# A nanobody against a cyanobacterial carrier domain-containing protein

Target, a carrier domain-containing protein from Cyanophyceae: MDNFTIKEIESWLVSQLAEYLKVNSGEIEVSEPFARYIMDSSVAVSLTEKLGKWLGVELEPTLFWEYPTIAQVAQYLESFDCNLEDFAF

Starting nanobody, numbered sequentially along the chain: QVQLVESGGGLVQAGGSLRLSCAVSGRTFRLIDMGWFRQAPGKEREFVAGIRLSSGTTYVADSAKGRFTISRDNAKNSVYLQMDSLKPEDTALYYCAATNRISPYIDTPTSYYSYWGQGTQVTVSS

Predicted complex (target, then binder):
């Protein structure tokens, strides 16, 4: 898994949320609270699990309540900036 | 799955030094932190030192400050514990540990770390 940047995390989350809501990606704003888009907690937990799988990490299931916008989630996760290139395999 | 293999333990006189190594292999996920723990006979496993792999930021338990240094070598997929000024009370089985959890809080260091090596024995004689 490559380095993840704020932009990459934001783009991934925008894509996932747009697909879930069946809207264009342009209708998703990274600064809007998830509560505007995500209707129930089971979807938020599922999205957290998908995000963790994509990033190769274990995420707390309360992530989207603690960081309620795509931008805030991306900033938080980028602060753990851990990629496979830091350890050579 | 991820494998952690410790080496470098042994018998050393008080005041001496040892360097422990932990080689990482087989991982299919990101590692966030790595650390060293120790367990003396009849005692609970205790945190010794940790390193955030992304930044290289280190944290050393009070009992080891000024004497132990944790470091990493990314090219060798390895983390090290340099132990100087060893005391008999440092005698323990030393474990390498790793985690792929992203968490802002560490309530108990042992519960934060999910992956463990088999341990390497350090014995400090007086």
């Amino acid at each position: 898994m490559d380095n993840f940047t704020i932009k990459e995390i934001e783009s991934w989350l925008v894509s996932q949320l747009a697909e879930y809501l069946k809207v264009n990606s342009g209708e998703i704003e990274v600064s809007e609270p998830f509560a505007r888009y995500i209707m129930d907690s089971s979807v938020a937990v599922s999205l957290t699990e998908k995000l963790g799988k994509w990033l190769g990490v274990e995420l707390e299931p309360t992530l989207f309540w603690e960081y309620p916008t795509i931008a805030q989630v991306a900033q938080y996760l980028e602060s753990f900036d851990c990629n496979l290139e830091d350890f050579a395999f | 799955q991820v494998q952690l293999v410790e080496s470098g333990g042994g018998l050393v006189q008080a005041g001496g030094s040892l360097r422990l190594s932990c080689a990482v292999s087989g991982r299919t996920f990101r590692l966030i932190d790595m650390g060293w723990f120790r367990q003396a006979p009849g005692k609970e496993r205790e945190f010794v030192a940790g390193i955030r792999l992304s930044s290289g930021t280190t944290y050393v338990a009070d009992s080891a400050k000024g004497r132990f240094t944790i470091s990493r070598d990314n090219a060798k997929n390895s983390v090290y514990l340099q132990m100087d000024s060893l005391k008999p009370e440092d005698t323990a089985l030393y474990y390498c540990a790793a985690t792929n959890r992203i968490s802002p809080y560490i309530d108990t260091p042992t519960s934060y770390y999910s992956y463990w090596g088999q341990g390497t024995q350090v014995t400090v004689s007086s």

All structures and binding outcomes here were computed, and none was measured in an assay.

## The CDR loops around target V57 and F80

Step 1 made I102->L in CDR3 of the starting nanobody, the first template. I102 sat among target V57, L59, Y76, L77 and F80, its backbone hydrogen-bonded to that of target E58. With this edit, engagement was predicted to be impaired. No reliable pose emerged, but since leucine is equally large, this hydrophobic pocket may be sensitive to where a side chain branches.

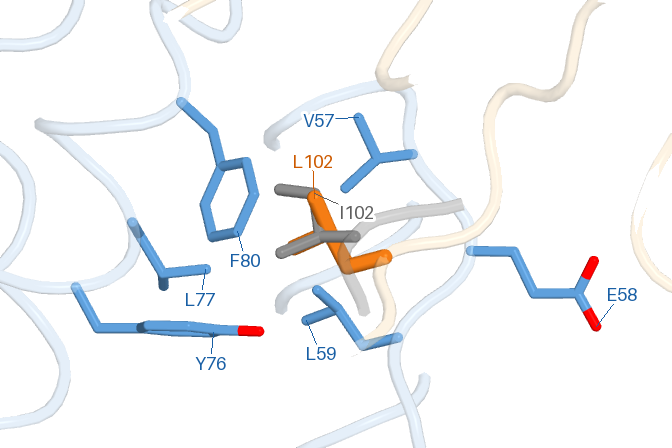
I102->L beside target V57, L59, Y76, L77 and F80, with the old side chain gray, the new one orange and target residues blue. These views use one predicted model apiece and draw its polar contacts as dashes; some don't hold up in repeat predictions, and the text doesn't count them.

Step 2 made R52->N in CDR2, where the arginine rested against target F80. Predicted binding was compromised. The variant could not be placed with confidence; asparagine may be too short to cover the aromatic ring.

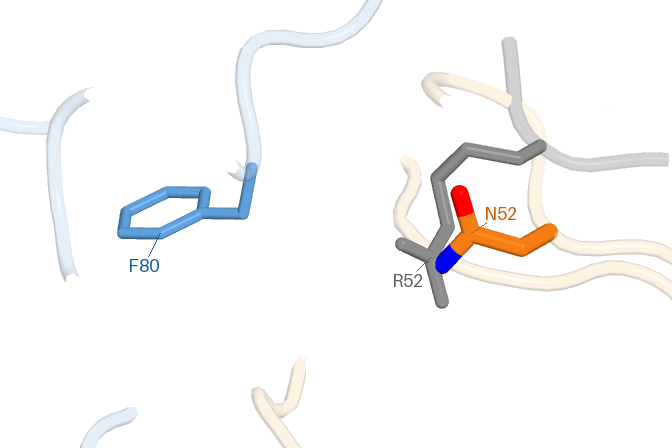
R52->N beside target F80.

Step 3 made N100->K in CDR3, at a residue whose backbone paired with that of target E58. The change seemed to hurt modelled binding badly, and the pose was uncertain. Lysine could form the same backbone bond, so its longer side chain was the likelier problem.

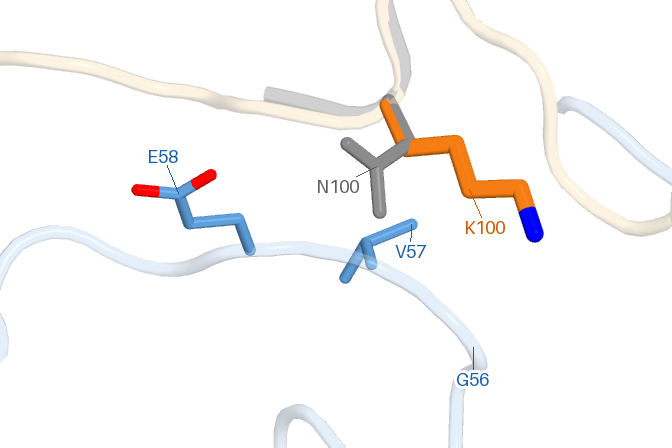
N100->K laid onto the earlier pose, with target G56, V57 and E58.

Step 4 made I32->M in CDR1, where the isoleucine touched target V57. What this did, basically, was sharply reduce predicted binding. No dependable pose showed why, though flexible methionine may fit against the valine less snugly than a compact, branched residue.

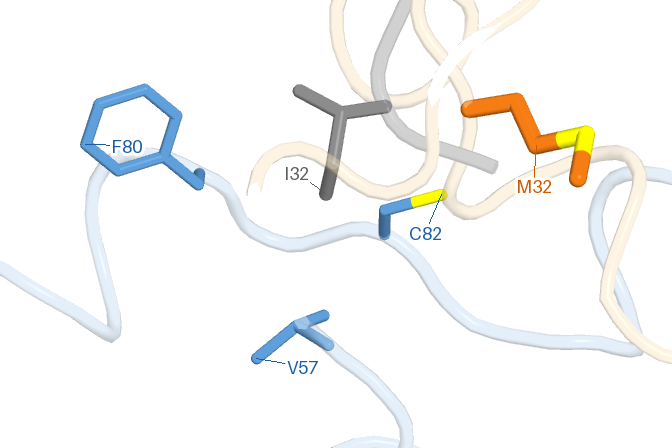
I32->M laid onto the earlier pose, with target V57, F80 and C82.

Step 5 made R30->Q in CDR1. R30 lay against target M1, F4, V57 and C82, hydrogen-bonded to the target backbone at D2, L55 and C82, and paired its own backbone with target G56. Under this edit, the computed interface became much weaker. The pose was unresolved, but glutamine probably lacked the reach and hydrogen-bond donors to sustain that network.

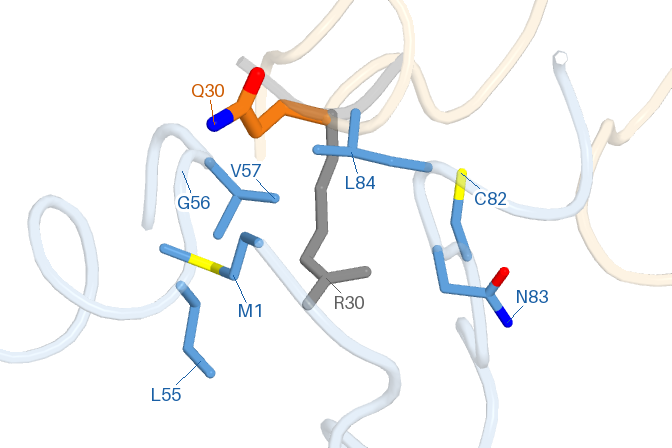
R30->Q laid onto the earlier pose, with target M1, L55, G56, V57 and C82.

Step 6 made R30->L, replacing the same bridge between the target's N-terminus, L55 and C82. The modelled interface was far less stable afterwards, with no trustworthy pose. Leucine offers hydrophobic surface but no side-chain hydrogen bonds, which suggested that R30 supplied more than packing.

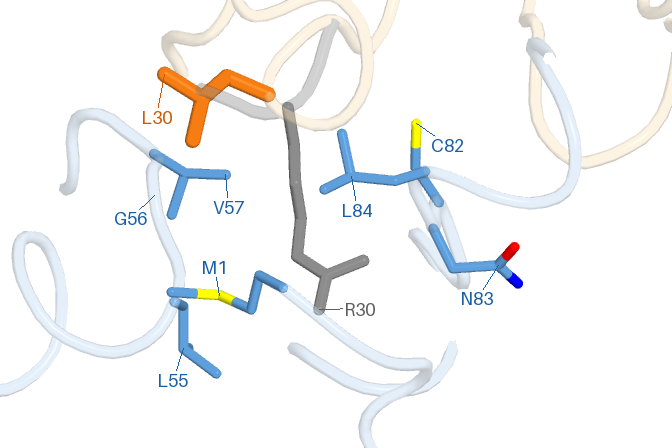
R30->L laid onto the earlier pose, with target M1, L55, G56, V57 and C82.

## CDR3, the target's tyrosines and its tail

Step 7 made P104->K in CDR3, where the proline only grazed target Y76. Engagement was predicted to be enhanced, and the variant became the template. K104 hydrogen-bonded to target Y67, and the pose shifted. Binder R52 gained a bond to the backbone of target F80, and binder R52 and T57 met target L84. Binder R27 left target F87 and F89, and binder L53 left target F87. Lysine's reach, the new seating or both may have contributed.

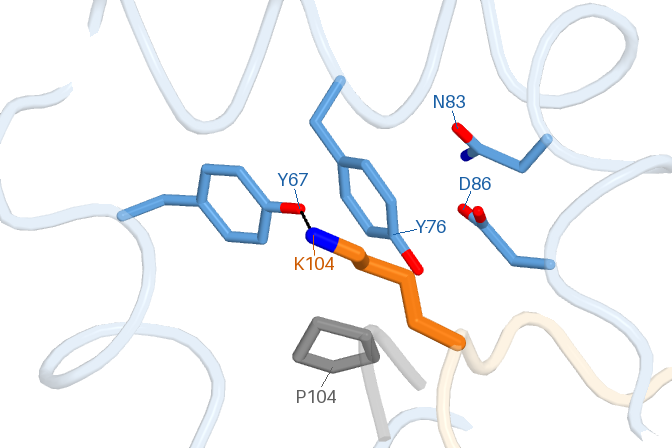
P104->K with target Y67, Y76, N83 and D86.

Step 8 made P109->A in CDR3, where the proline leaned on target F89. Predicted binding improved, and the edit joined K104 in the template. A109 had no lasting target contact, but the pose moved again. Binder R30 formed a salt bridge with target D81 and binder V24 and L53 met target F87, while the contacts gained by R52 and T57 in step 7 disappeared. The benefit was probably indirect, perhaps from a less constrained loop.

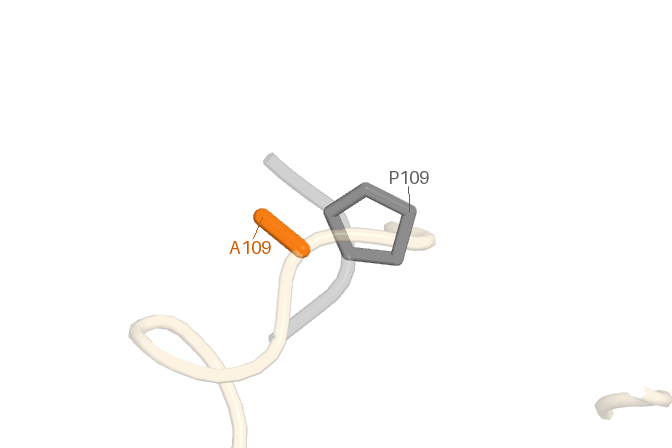
P109->A with the old binder laid onto the new pose and no target residue near enough to draw.

## The cleft between target V57 and D81

Step 9 made S54->N in CDR2. The serine hydrogen-bonded to the backbone of target S79 and touched target F80. The change seemed to hurt modelled binding, so S54 stayed. N54 kept both interactions, leaving the loss unexplained by contacts.

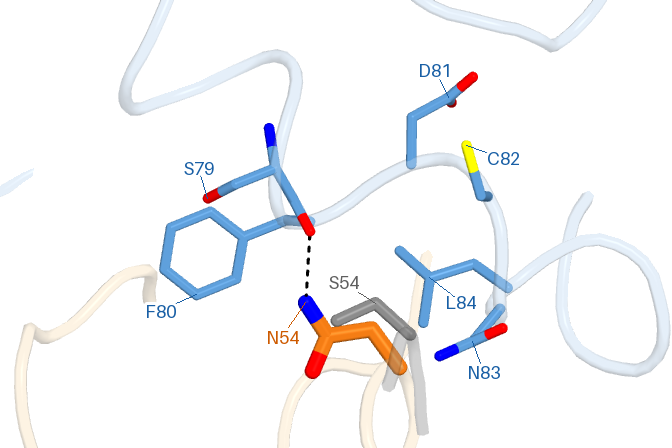
S54->N with target S79, F80, D81 and C82.

Step 10 made R30->F. In this template, R30 touched target F4 and V57, bonded to the target backbone at D2, L55 and G56, and paired with the charge of target D81. The edit greatly reduced predicted binding, and no convincing pose was found. A phenyl ring can supply neither side-chain hydrogen bonds nor a salt bridge, which likely mattered.

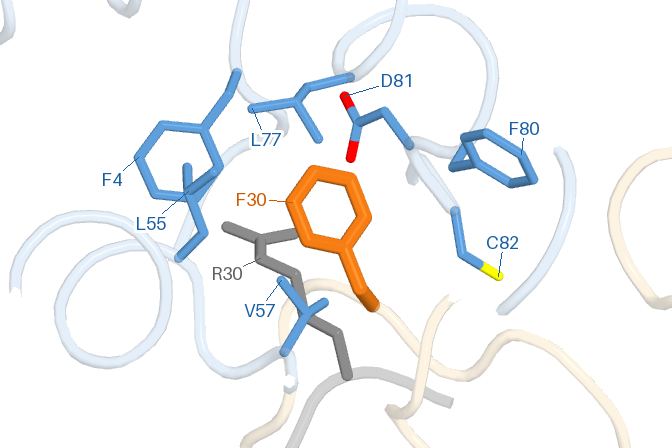
R30->F with target F4, L55, V57, F80 and D81.

Step 11 made R30->I, replacing the same arginine between target V57 and D81. Under this edit, the computed interface became weaker. I30 touched target M1, V57 and L84 but made none of the polar links, and binder N100 lost target V57. Hydrophobic contact apparently could not make up the difference.

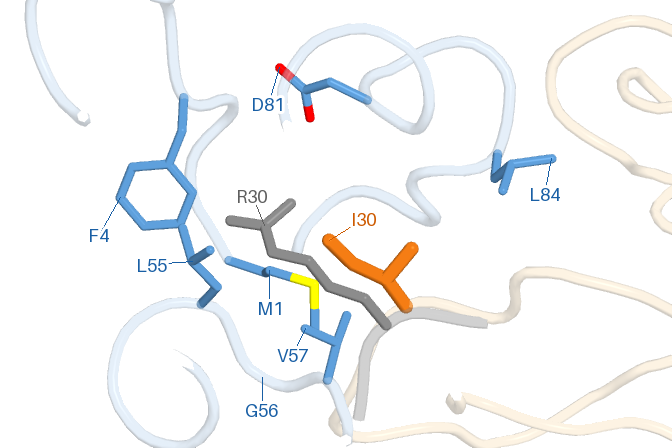
R30->I with target M1, F4, V57, D81 and L84.

Step 12 made I102->W, at the residue enclosed by target V57, L59, Y76, L77 and F80. The modelled interface was much less stable afterwards. The binder's placement was uncertain, but the indole was probably too bulky for a pocket where even leucine had fared poorly.

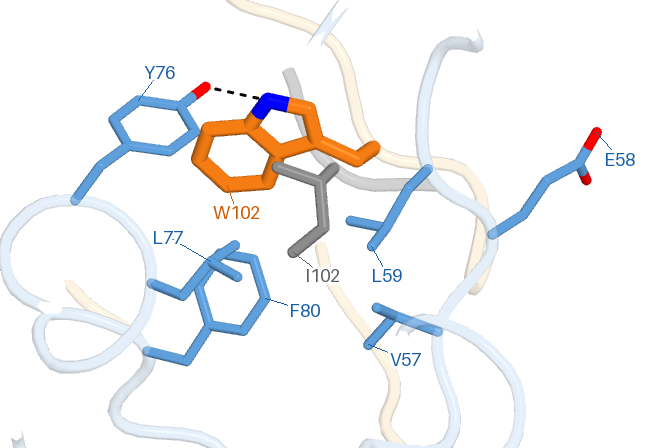
I102->W with target V57, L59, Y76, L77 and F80.

Step 13 made R30->Y, again exchanging the arginine that held target D81 and the nearby backbone. Engagement was predicted to be impaired, and the template kept R30. Y30 lay against target L55 and G56; binder N100 gained a bond to the backbone of target G56, while binder I32 lost target V57. The missing polar network was again the likely cost. Why tyrosine and isoleucine cost less than the other replacements remained unclear.

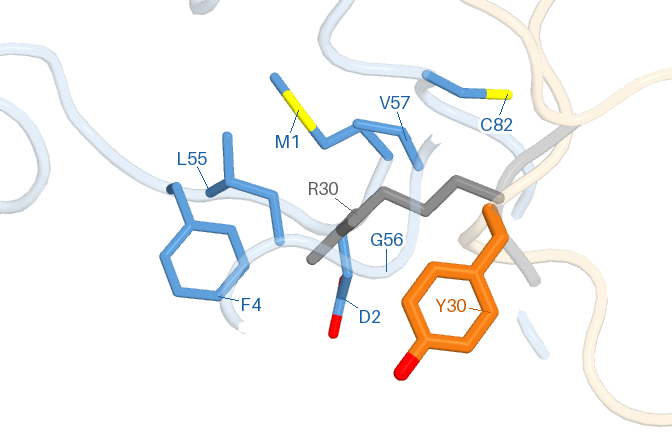
R30->Y with target F4, L55, G56 and V57.

## Along the edges of the interface

Step 14 made K104->H, where the lysine now only brushed target Y67 and Y76. Predicted binding was essentially untouched, and K104 stayed. H104 hydrogen-bonded to target E66 and Y67 and rested against both and target Y76, while binder N77 lost target F87. The added bonds may have done little more than replace bonds to water.

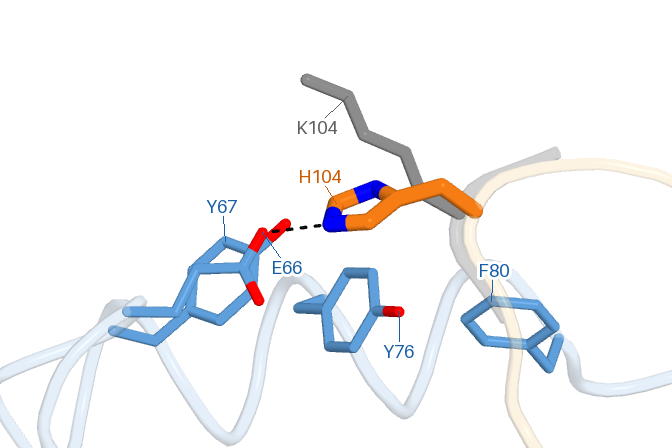
K104->H with target E66, Y67, Y76 and F80.

Step 15 made G26->W in CDR1, at a glycine with no persistent target contact. The change seemed to help modelled binding and was carried into the template. W26 made no persistent contact either, and binder N77 lost target F87. The contacts did not explain the gain, though replacing a flexible glycine may have restrained CDR1.

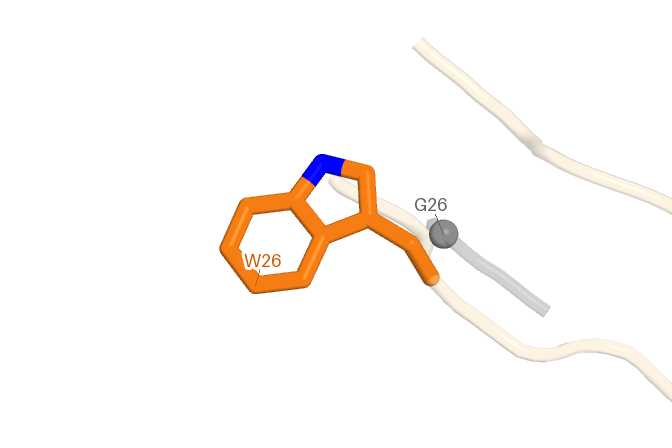
G26->W, with no target residue near enough to draw.

Step 16 made N100->Y. The asparagine touched target V57 and paired backbones with target E58. The edit cut predicted binding heavily and was dropped. Y100 kept those contacts and also lay against target E58, while binder N74 and N77 reached target F87. Binder R30 traded its bond to target N3 for one to the backbone of target D2, and binder L53 lost target C82. As with lysine, a larger side chain may have disturbed the surrounding fit.

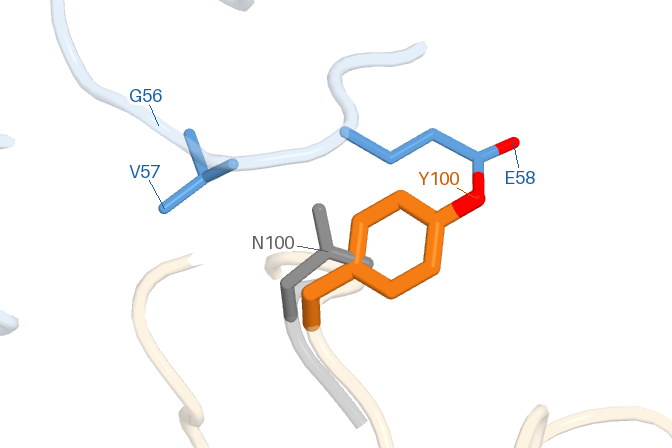
N100->Y with target G56, V57 and E58.

Step 17 made S55->D in CDR2, where the serine had no regular target partner. The computed interface became neither clearly stronger nor weaker, and S55 stayed. D55 also found no partner, although binder N77 regained target F87. The new charge probably faced solvent.

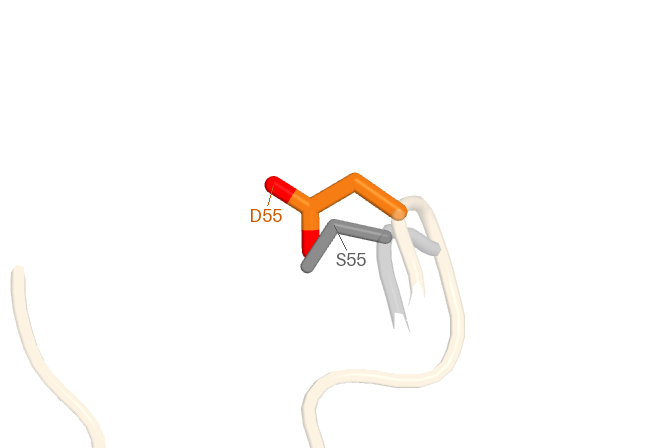
S55->D, with no target residue near enough to draw.

Step 18 made S54->Y, replacing the serine that engaged target S79 and F80. The modelled interface was far less stable afterwards. Y54 touched target F80, D81 and C82 but lacked the bond to target S79. Binder V24, M34 and L53 met target F89, while binder R30 lost target N3 and binder L53 lost target C82. Together with step 9, this suggested that the site suited a small residue.

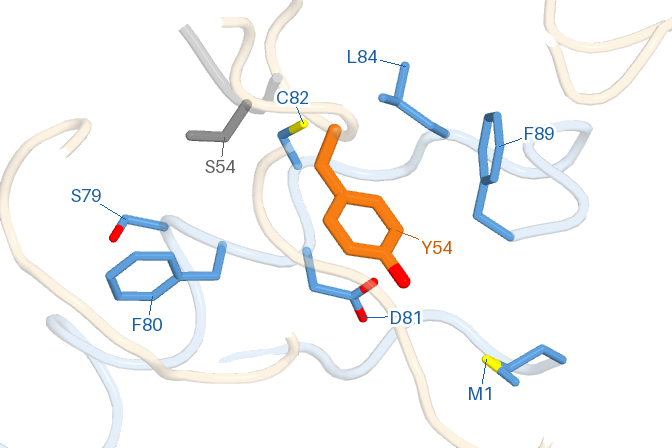
S54->Y with target S79, F80, D81, C82 and F89.

## The whole interface

The best design carried G26->W/P104->K/P109->A. It was predicted to bind far better than the start, with moderate confidence in its modelled interface.

Final sequence: QVQLVESGGGLVQAGGSLRLSCAVSWRTFRLIDMGWFRQAPGKEREFVAGIRLSSGTTYVADSAKGRFTISRDNAKNSVYLQMDSLKPEDTALYYCAATNRISKYIDTATSYYSYWGQGTQVTVSS

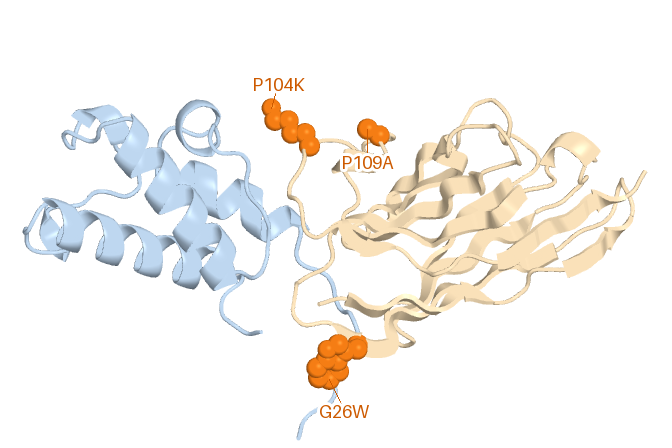
The final complex, with the target pale blue, the binder pale orange and the side chains changed from the start as orange spheres.

The predictions favored a binder with two anchors. One was arginine at position 30, covering target F4 and V57, hydrogen-bonding to target N3 and the L55 backbone, and pairing with target D81. The other was isoleucine at 102, filling the pocket of target V57, L59, Y76, L77 and F80. Around them, the preferred binder residues were a compact N100 along the backbone of target E58, a branched I32 against target V57, a long R52 over target F80 and a small S54 bonded to target S79.

The predictions argued against replacing either anchor or enlarging binder positions 54 and 100, even when that added contacts. Gains came outside this core, from lysine at 104 (where histidine did about as well), alanine at 109 and tryptophan at 26, the latter two probably acting through loop shape.